# A nanobody against a Ralstonia DUF6662 protein

Our target was a DUF6662 family protein from Ralstonia, possibly just one domain of it. The site lay mostly across its strands, where hydrophobic and charged side chains sat close together, and extended into neighbouring loops.

Target sequence: MSAEAIYRVLSPYTDGVGLAFYVEPTIGPQFKELETKVILQKNFLDDRLITAFNFTYAPEWRYLADDTAASGKSWQEETDINFNFAVSYRFAPNWSAGVEFVNEREYNSYRFRNQSNGGYYFGPTIHYGGKNFFVTATFLEQLPWAHAHSDTVDGTLVSGRTFDNDFEKYRVRIKMGYYF

Starting nanobody, 125 residues: DVQLVESGGGLVQPGGSLRLSCAASGRTISNFLNGWFRQAPGKEREFVVAIDGGGKTFDAVSLEGRFTISRDNAKNTVYLQINSLRPEDTAVYYCASEQLFLLDSGTFFFILQYWGQGTLVTVSS

A model of the two together, with the target as the first chain:
Amino acid sequence: MSAEAIYRVLSPYTDGVGLAFYVEPTIGPQFKELETKVILQKNFLDDRLITAFNFTYAPEWRYLADDTAASGKSWQEETDINFNFAVSYRFAPNWSAGVEFVNEREYNSYRFRNQSNGGYYFGPTIHYGGKNFFVTATFLEQLPWAHAHSDTVDGTLVSGRTFDNDFEKYRVRIKMGYYF
Amino acid sequence: DVQLVESGGGLVQPGGSLRLSCAASGRTISNFLNGWFRQAPGKEREFVVAIDGGGKTFDAVSLEGRFTISRDNAKNTVYLQINSLRPEDTAVYYCASEQLFLLDSGTFFFILQYWGQGTLVTVSS
Repeated sequence: MSAEAIYRVLSPYTDGVGLAFYVEPTIGPQFKELETKVILQKNFLDDRLITAFNFTYAPEWRYLADDTAASGKSWQEETDINFNFAVSYRFAPNWSAGVEFVNEREYNSYRFRNQSNGGYYFGPTIHYGGKNFFVTATFLEQLPWAHAHSDTVDGTLVSGRTFDNDFEKYRVRIKMGYYF
Repeated sequence: DVQLVESGGGLVQPGGSLRLSCAASGRTISNFLNGWFRQAPGKEREFVVAIDGGGKTFDAVSLEGRFTISRDNAKNTVYLQINSLRPEDTAVYYCASEQLFLLDSGTFFFILQYWGQGTLVTVSS
């Protein structure tokens, strides 16, 4: 079960830069999370060129395997930190294309003490936004910028660089929505 | 369908006043940012004024407070009051409604998804 709320502080149309805050609590039988975001946006070329930056902080509480617990499981802390950057250009009335850059980080505590994973992604996206429906397609490729951390990073060297093997090498998504 | 229909445009003399309406259907306007934009012949579209879901207003500083936005939630309508009209205010006025856009990577940003067809305001002596 989850709910979300967003609060806009600054408008990209009047204040030169957009600023908003986002909150999404989630509660499930083996998972609890409070996802928070800061959303920054600046538009150019009469809103045809959009640049956006999101910072995500998502403390989690997960019921996971634990060899030291009597039941074999316990509630454990995790924290996700994400940095997202996107550029989108509207090249036709209902069509936009752009690129996305993503850094996803995972920590074993709420205080960023032990970073367990870190991956970087880059790739194109294309979007059609019609009156009654939309379609977005995105392809992201993991970049070889992962680093060894104090816990474990399962990395594969490519020309002296490292991928985070706990993250996907590629992400391909198509999202569609229709309303009636 | 989300539809925005502007009305209230016309010919006015300098110094006069005019009230534009933007009737919305297919969404409840009190949940979203709604705004007014204008485009004079041969010029780029420019922002005039907006009101968000919480009632906070945003206005273009260059327009010196002559433009006031309001809304009537019962009628699902946004209004633009234009006072002390000048010939430079001659333009097609558009109503727009914003949408939060989420990319598949989890990146959020705002776009002006829905636009009306516009209403012409002409200011001449």

Numbering is sequential along each chain, without an antibody scheme. All the structures and effects we'll discuss were computed, not measured. Each candidate was compared with its parent, the best design so far, and every change was in the binder.

## L33H

Introduced into the parent, L33H greatly loosened predicted binding. This CDR1 leucine had rested against target R8, and with histidine no reliable pose emerged. Arginine has a greasy stem beneath its charge, which a polar ring may have suited less well.

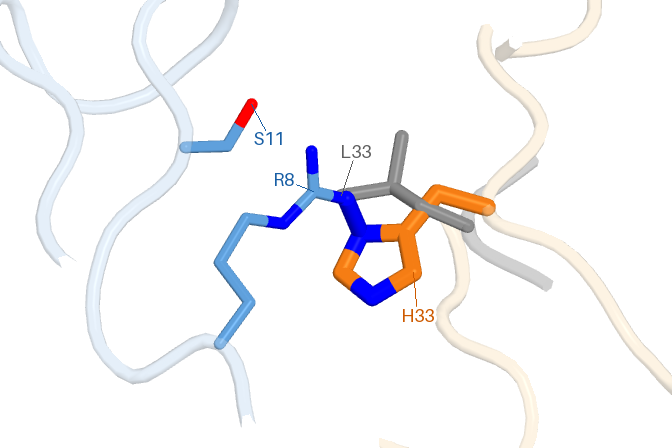
L33H near target R8 and S11; in all close-ups the old side chain is gray, the new one orange and target residues blue. In every panel, a dashed line is a polar contact in that particular model; the discussion ignores those that don't recur across predictions.

## L112V

Next came L112V, and the computed verdict was a badly impaired binder. In CDR3, L112 had leaned on target Y13. Valine is also hydrophobic, but perhaps too short to reach that ring, and the complex could not be placed confidently.

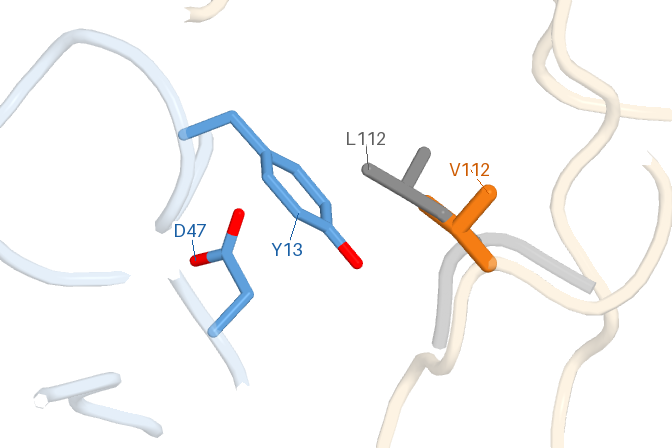
L112V with target Y13 and D47.

## L112N

With L112N, predicted recognition of the target deteriorated. Asparagine offered roughly leucine's size with a polar end, and again the pose was uncertain. Together, these two candidates suggested that target Y13 favored both reach and a nonpolar partner.

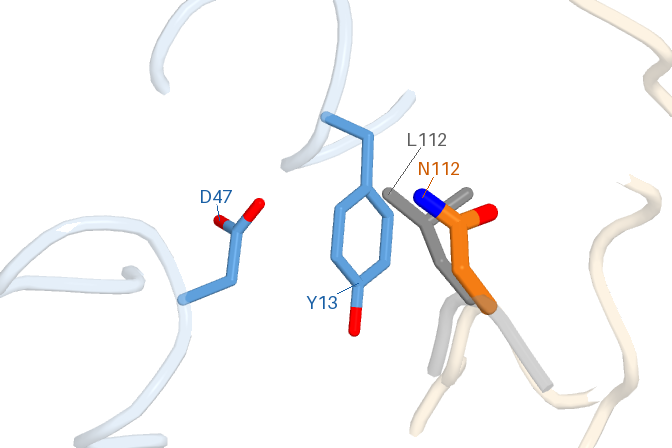
L112N with target Y13 and D47.

## S105N

On this prediction, S105N made binding weaker. The CDR3 position kept its backbone hydrogen bond to target N84 but lost serine's bond to target E100, which binder T107 picked up. Binder K56 and F58 also let go of target V9 and S11. The larger amide probably fitted this polar spot less neatly.

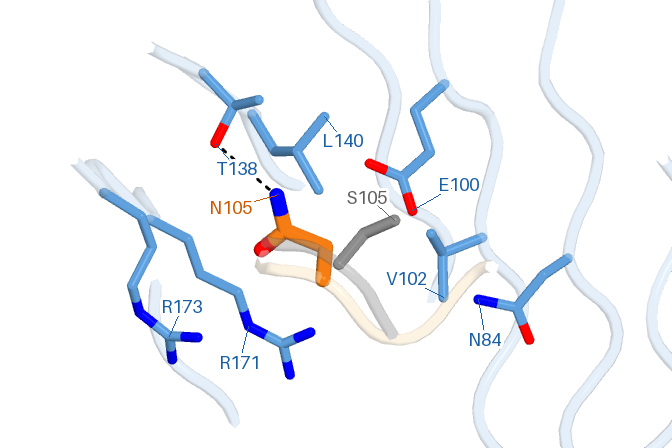
S105N among target residues including N84, E100 and R173.

## K56I

The K56I candidate seemed to have lower predicted affinity than the parent. The CDR2 lysine had hydrogen-bonded to the backbone of target V9, something isoleucine's side chain cannot do. With no dependable pose, that explanation remained an inference.

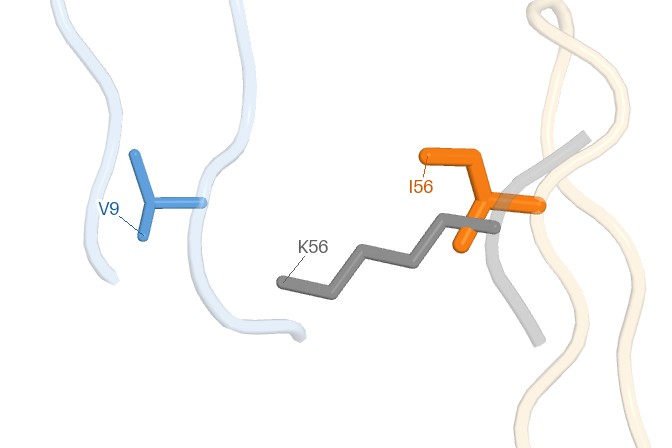
K56I beside target V9.

## T107R

T107R was classed by the prediction as affinity-lowering. This CDR3 threonine had nestled against target N84 and hydrogen-bonded to it. Arginine might seem a natural partner for nearby target E100, but no convincing pose was found, possibly because it needed too much room.

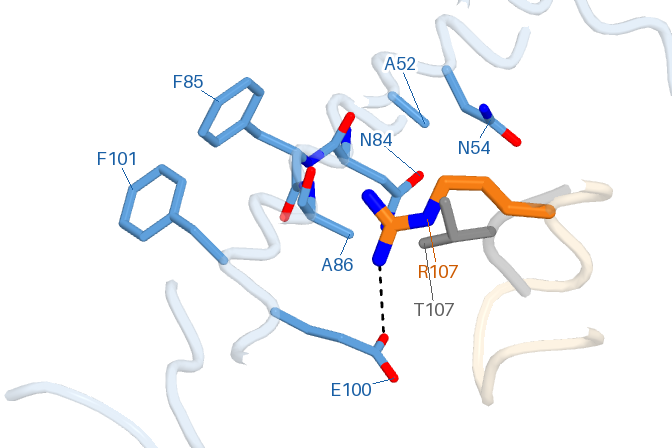
T107R with target residues including N54, N84 and E100.

## Y114Q

Built into the parent, Y114Q loosened modelled binding. The CDR3 tyrosine had hydrogen-bonded to target Y179, whereas glutamine found no lasting partner. Binder L33, K56 and F58 lost contacts with target R8, V9 and S11, despite gains around target P12, Y13 and D15. The ring may have helped steady the arrangement.

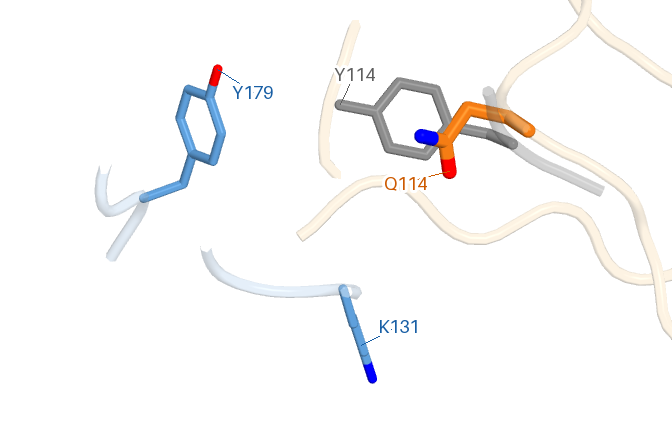
Y114Q with target K131 and Y179.

## D59Q

For D59Q, the computed verdict was an equivalent binder, so the parent stayed. This CDR2 aspartate had only grazed target T14, and glutamine held no consistent contact. Binder F110 gained contacts with target P12 and Y13, while binder K56 and F58 lost theirs with V9 and S11. So those losses alone need not have been costly.

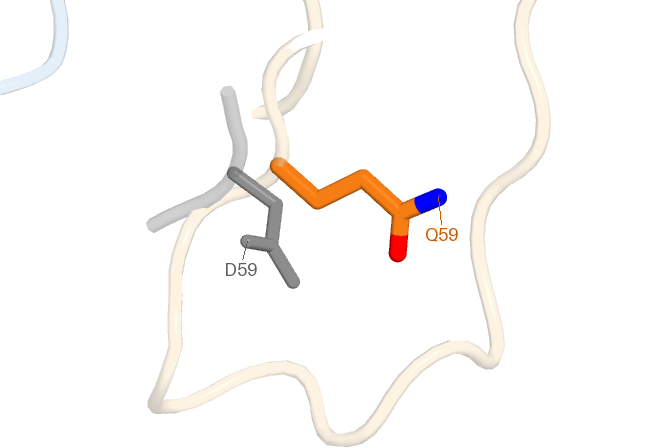
D59Q, with no target residue near enough to draw.

## F108V

Once F108V was made, predicted recognition improved, and this candidate became the parent. The CDR3 phenylalanine had lain against target Y22, K37 and I39. Valine gave up Y22 but kept the others, along with the backbone hydrogen bond to target N54. New hydrogen bonds joined binder T107 to target E100 and binder Q113 to the backbone of target G129. Perhaps the smaller, strand-favoring residue let the loop settle more comfortably.

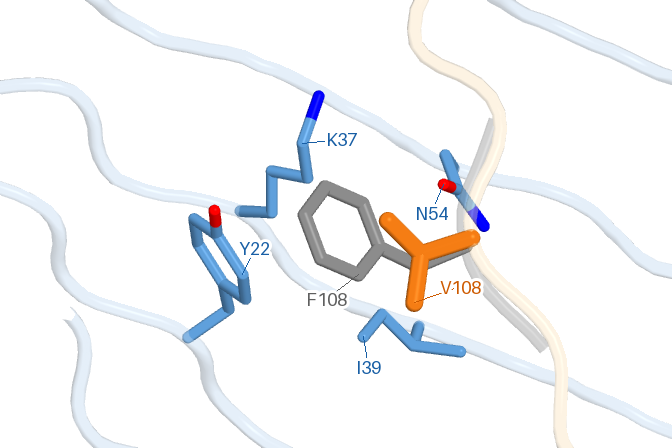
F108V with target Y22, K37, I39 and N54.

## L103Y

By the prediction, L103Y made binding much weaker. The CDR3 leucine had rested on target E100. Tyrosine kept that contact, added target A86 and T125, and hydrogen-bonded to target S88. Yet binder L33 left target Y13, binder K56 lost its bonds to the target backbone, and binder E44 came near the like-charged target D46. The bulky ring may have gained locally at the expense of the wider fit.

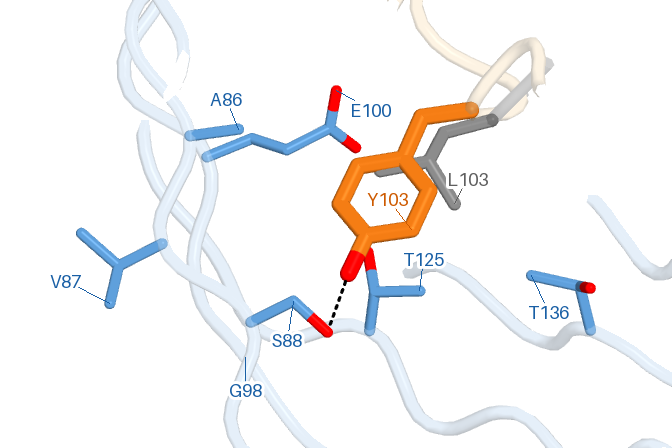
L103Y with target residues including A86, S88, E100 and T125.

## L112V with F108V in place

On the new parent, L112V appeared to have far lower predicted affinity. Leucine had still been touching target Y13, and valine again yielded no trustworthy pose. The apparent need for reach had survived the change at 108.

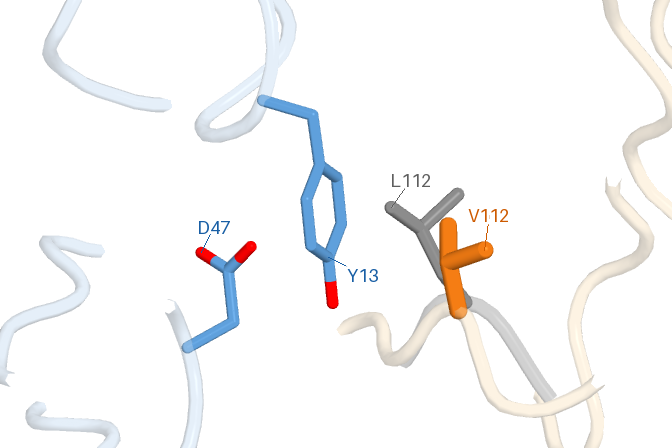
L112V in the F108V background, with target Y13 and D47.

## F58I

F58I was computed to be strongly affinity-lowering. In this parent, the CDR2 ring had covered target R8, L10 and S11, whereas isoleucine touched T14 instead. Binder L33 and K56 also lost their hold on target R8. A broad, flat ring probably suited this stretch better than a branched chain.

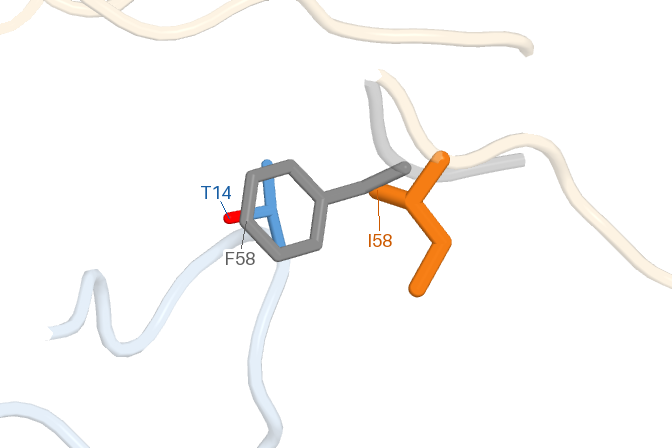
F58I with target T14, the old binder laid onto the new pose.

## F109S

Placed in the parent, F109S sharply loosened predicted binding. The CDR3 phenylalanine had sat against target I50, while serine only brushed Q41, I50 and A52. The binder shifted, trading contacts at target V9, L10 and Y13 for others at Y7, S88 and Y179. It had likely lost a hydrophobic anchor.

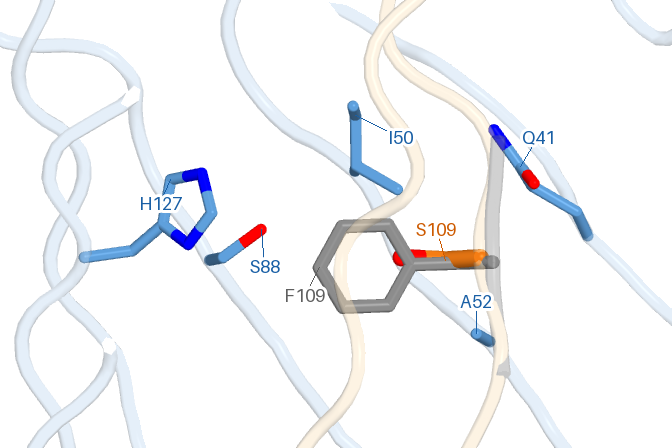
F109S with target residues including Q41, I50 and A52.

## F110L

For F110L, the modelled verdict was a severely impaired binder. This CDR3 ring had spanned target I6, R8, A20, I39 and Q41, with a backbone hydrogen bond to Q41. Leucine gave no credible pose, suggesting that hydrophobicity alone could not replace the ring's size and shape.

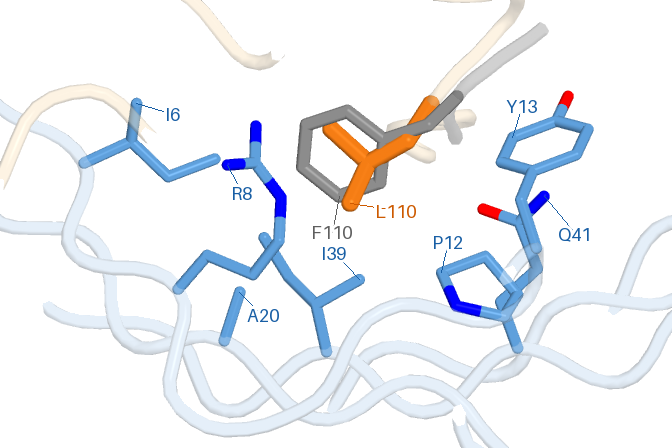
F110L with target residues including I6, R8, A20, I39 and Q41.

## L33N

With L33N, predicted recognition deteriorated steeply. In this parent, L33 had touched both target R8 and Y13, and asparagine left the pose unresolved. Taken with histidine, this pointed to a preference for a nonpolar side chain.

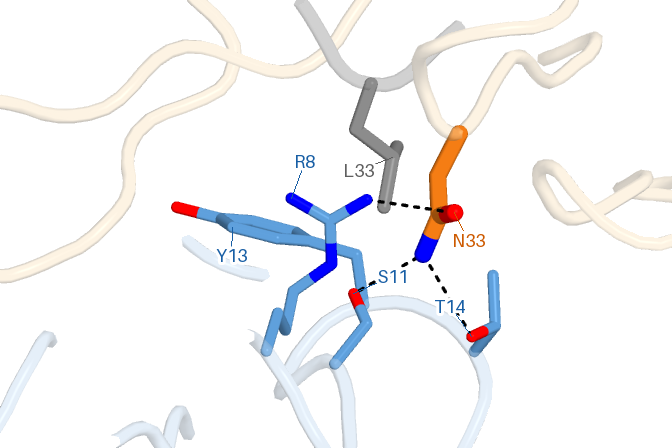
L33N with target R8, S11, Y13 and T14.

## L103V

In the model, L103V made binding far weaker. Leucine had reached target E100, and the shorter valine produced no well-defined complex. Since tyrosine had also fared poorly, the position seemed to favor leucine's intermediate size.

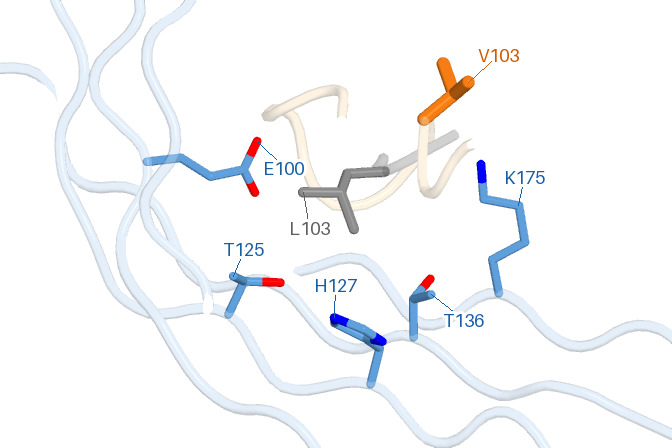
L103V laid onto the earlier pose, with target residues including E100, H127 and K175.

## L102P

L102P seemed to have higher predicted affinity than the parent, and it was carried forward. The CDR3 leucine had hardly met target K175, and proline only skimmed F134, T136 and K175. Binder V108 even lost target K37. The contacts didn't explain the gain, though proline may have stiffened the loop in a useful shape.

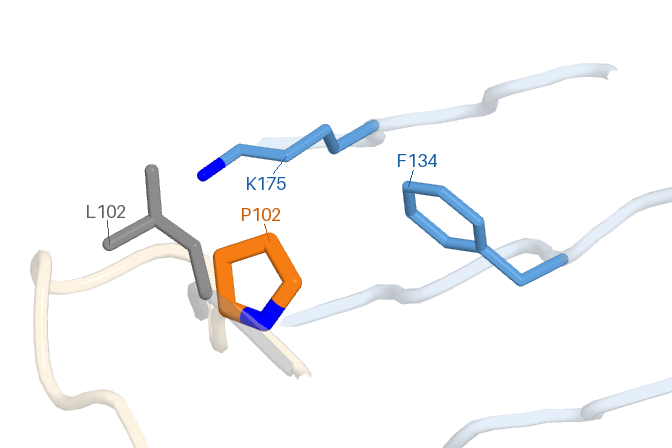
L102P with target F134 and K175.

## L100G

L100G was predicted to be strongly affinity-lowering. The CDR3 leucine had lain against target I6, and glycine kept no stable contact. The salt bridge from binder framework R45 to target D46 also disappeared. Removing the side chain probably cost both hydrophobic burial and loop rigidity.

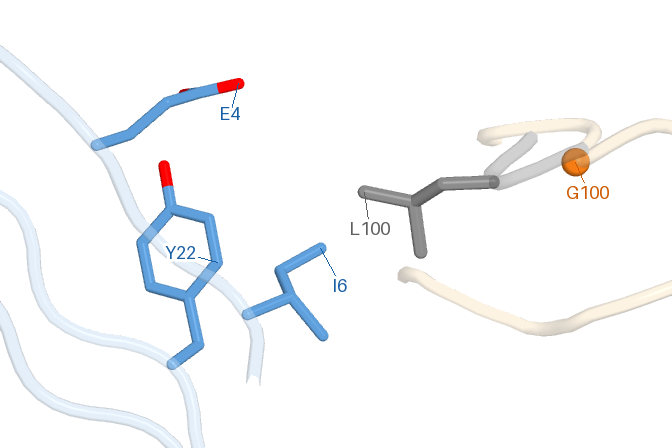
L100G with target E4, I6 and Y22.

## What this target wants

The best design carried F108V and L102P. It was predicted to bind far better than the start, with moderate confidence in its interface.

Final sequence: DVQLVESGGGLVQPGGSLRLSCAASGRTISNFLNGWFRQAPGKEREFVVAIDGGGKTFDAVSLEGRFTISRDNAKNTVYLQINSLRPEDTAVYYCASEQLFPLDSGTVFFILQYWGQGTLVTVSS

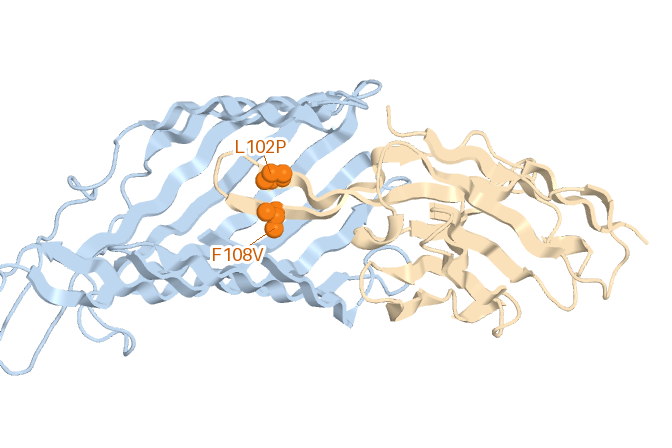
The final complex, target pale blue and binder pale orange, with the changed side chains as orange spheres.

The predictions favored a CDR3 laid across the target's strands. On the binder, that meant aromatic rings at 109 and 110, against target I50 and the patch around I6, R8 and I39. It also meant leucines at 100, 103 and 112, meeting target I6, E100 and Y13. Binder L33 and F58 added nonpolar cover around target R8.

For polar contacts, they favored small binder residues, S105 and T107, by target N84 and E100. They also favored binder K56 and Y114, which ended up bonded to the backbones of target R8 and K131. The final model paired binder E98 with target R8, R45 with D46, and D104 with T136 and T138, though these binder positions were never varied.

The computed gains came from a compact valine at 108 and a proline at the lightly touching 102. The predictions argued against shrinking the hydrophobic anchors, making them polar, or adding bulk at 103, 105 or 107, even where a larger side chain made new contacts.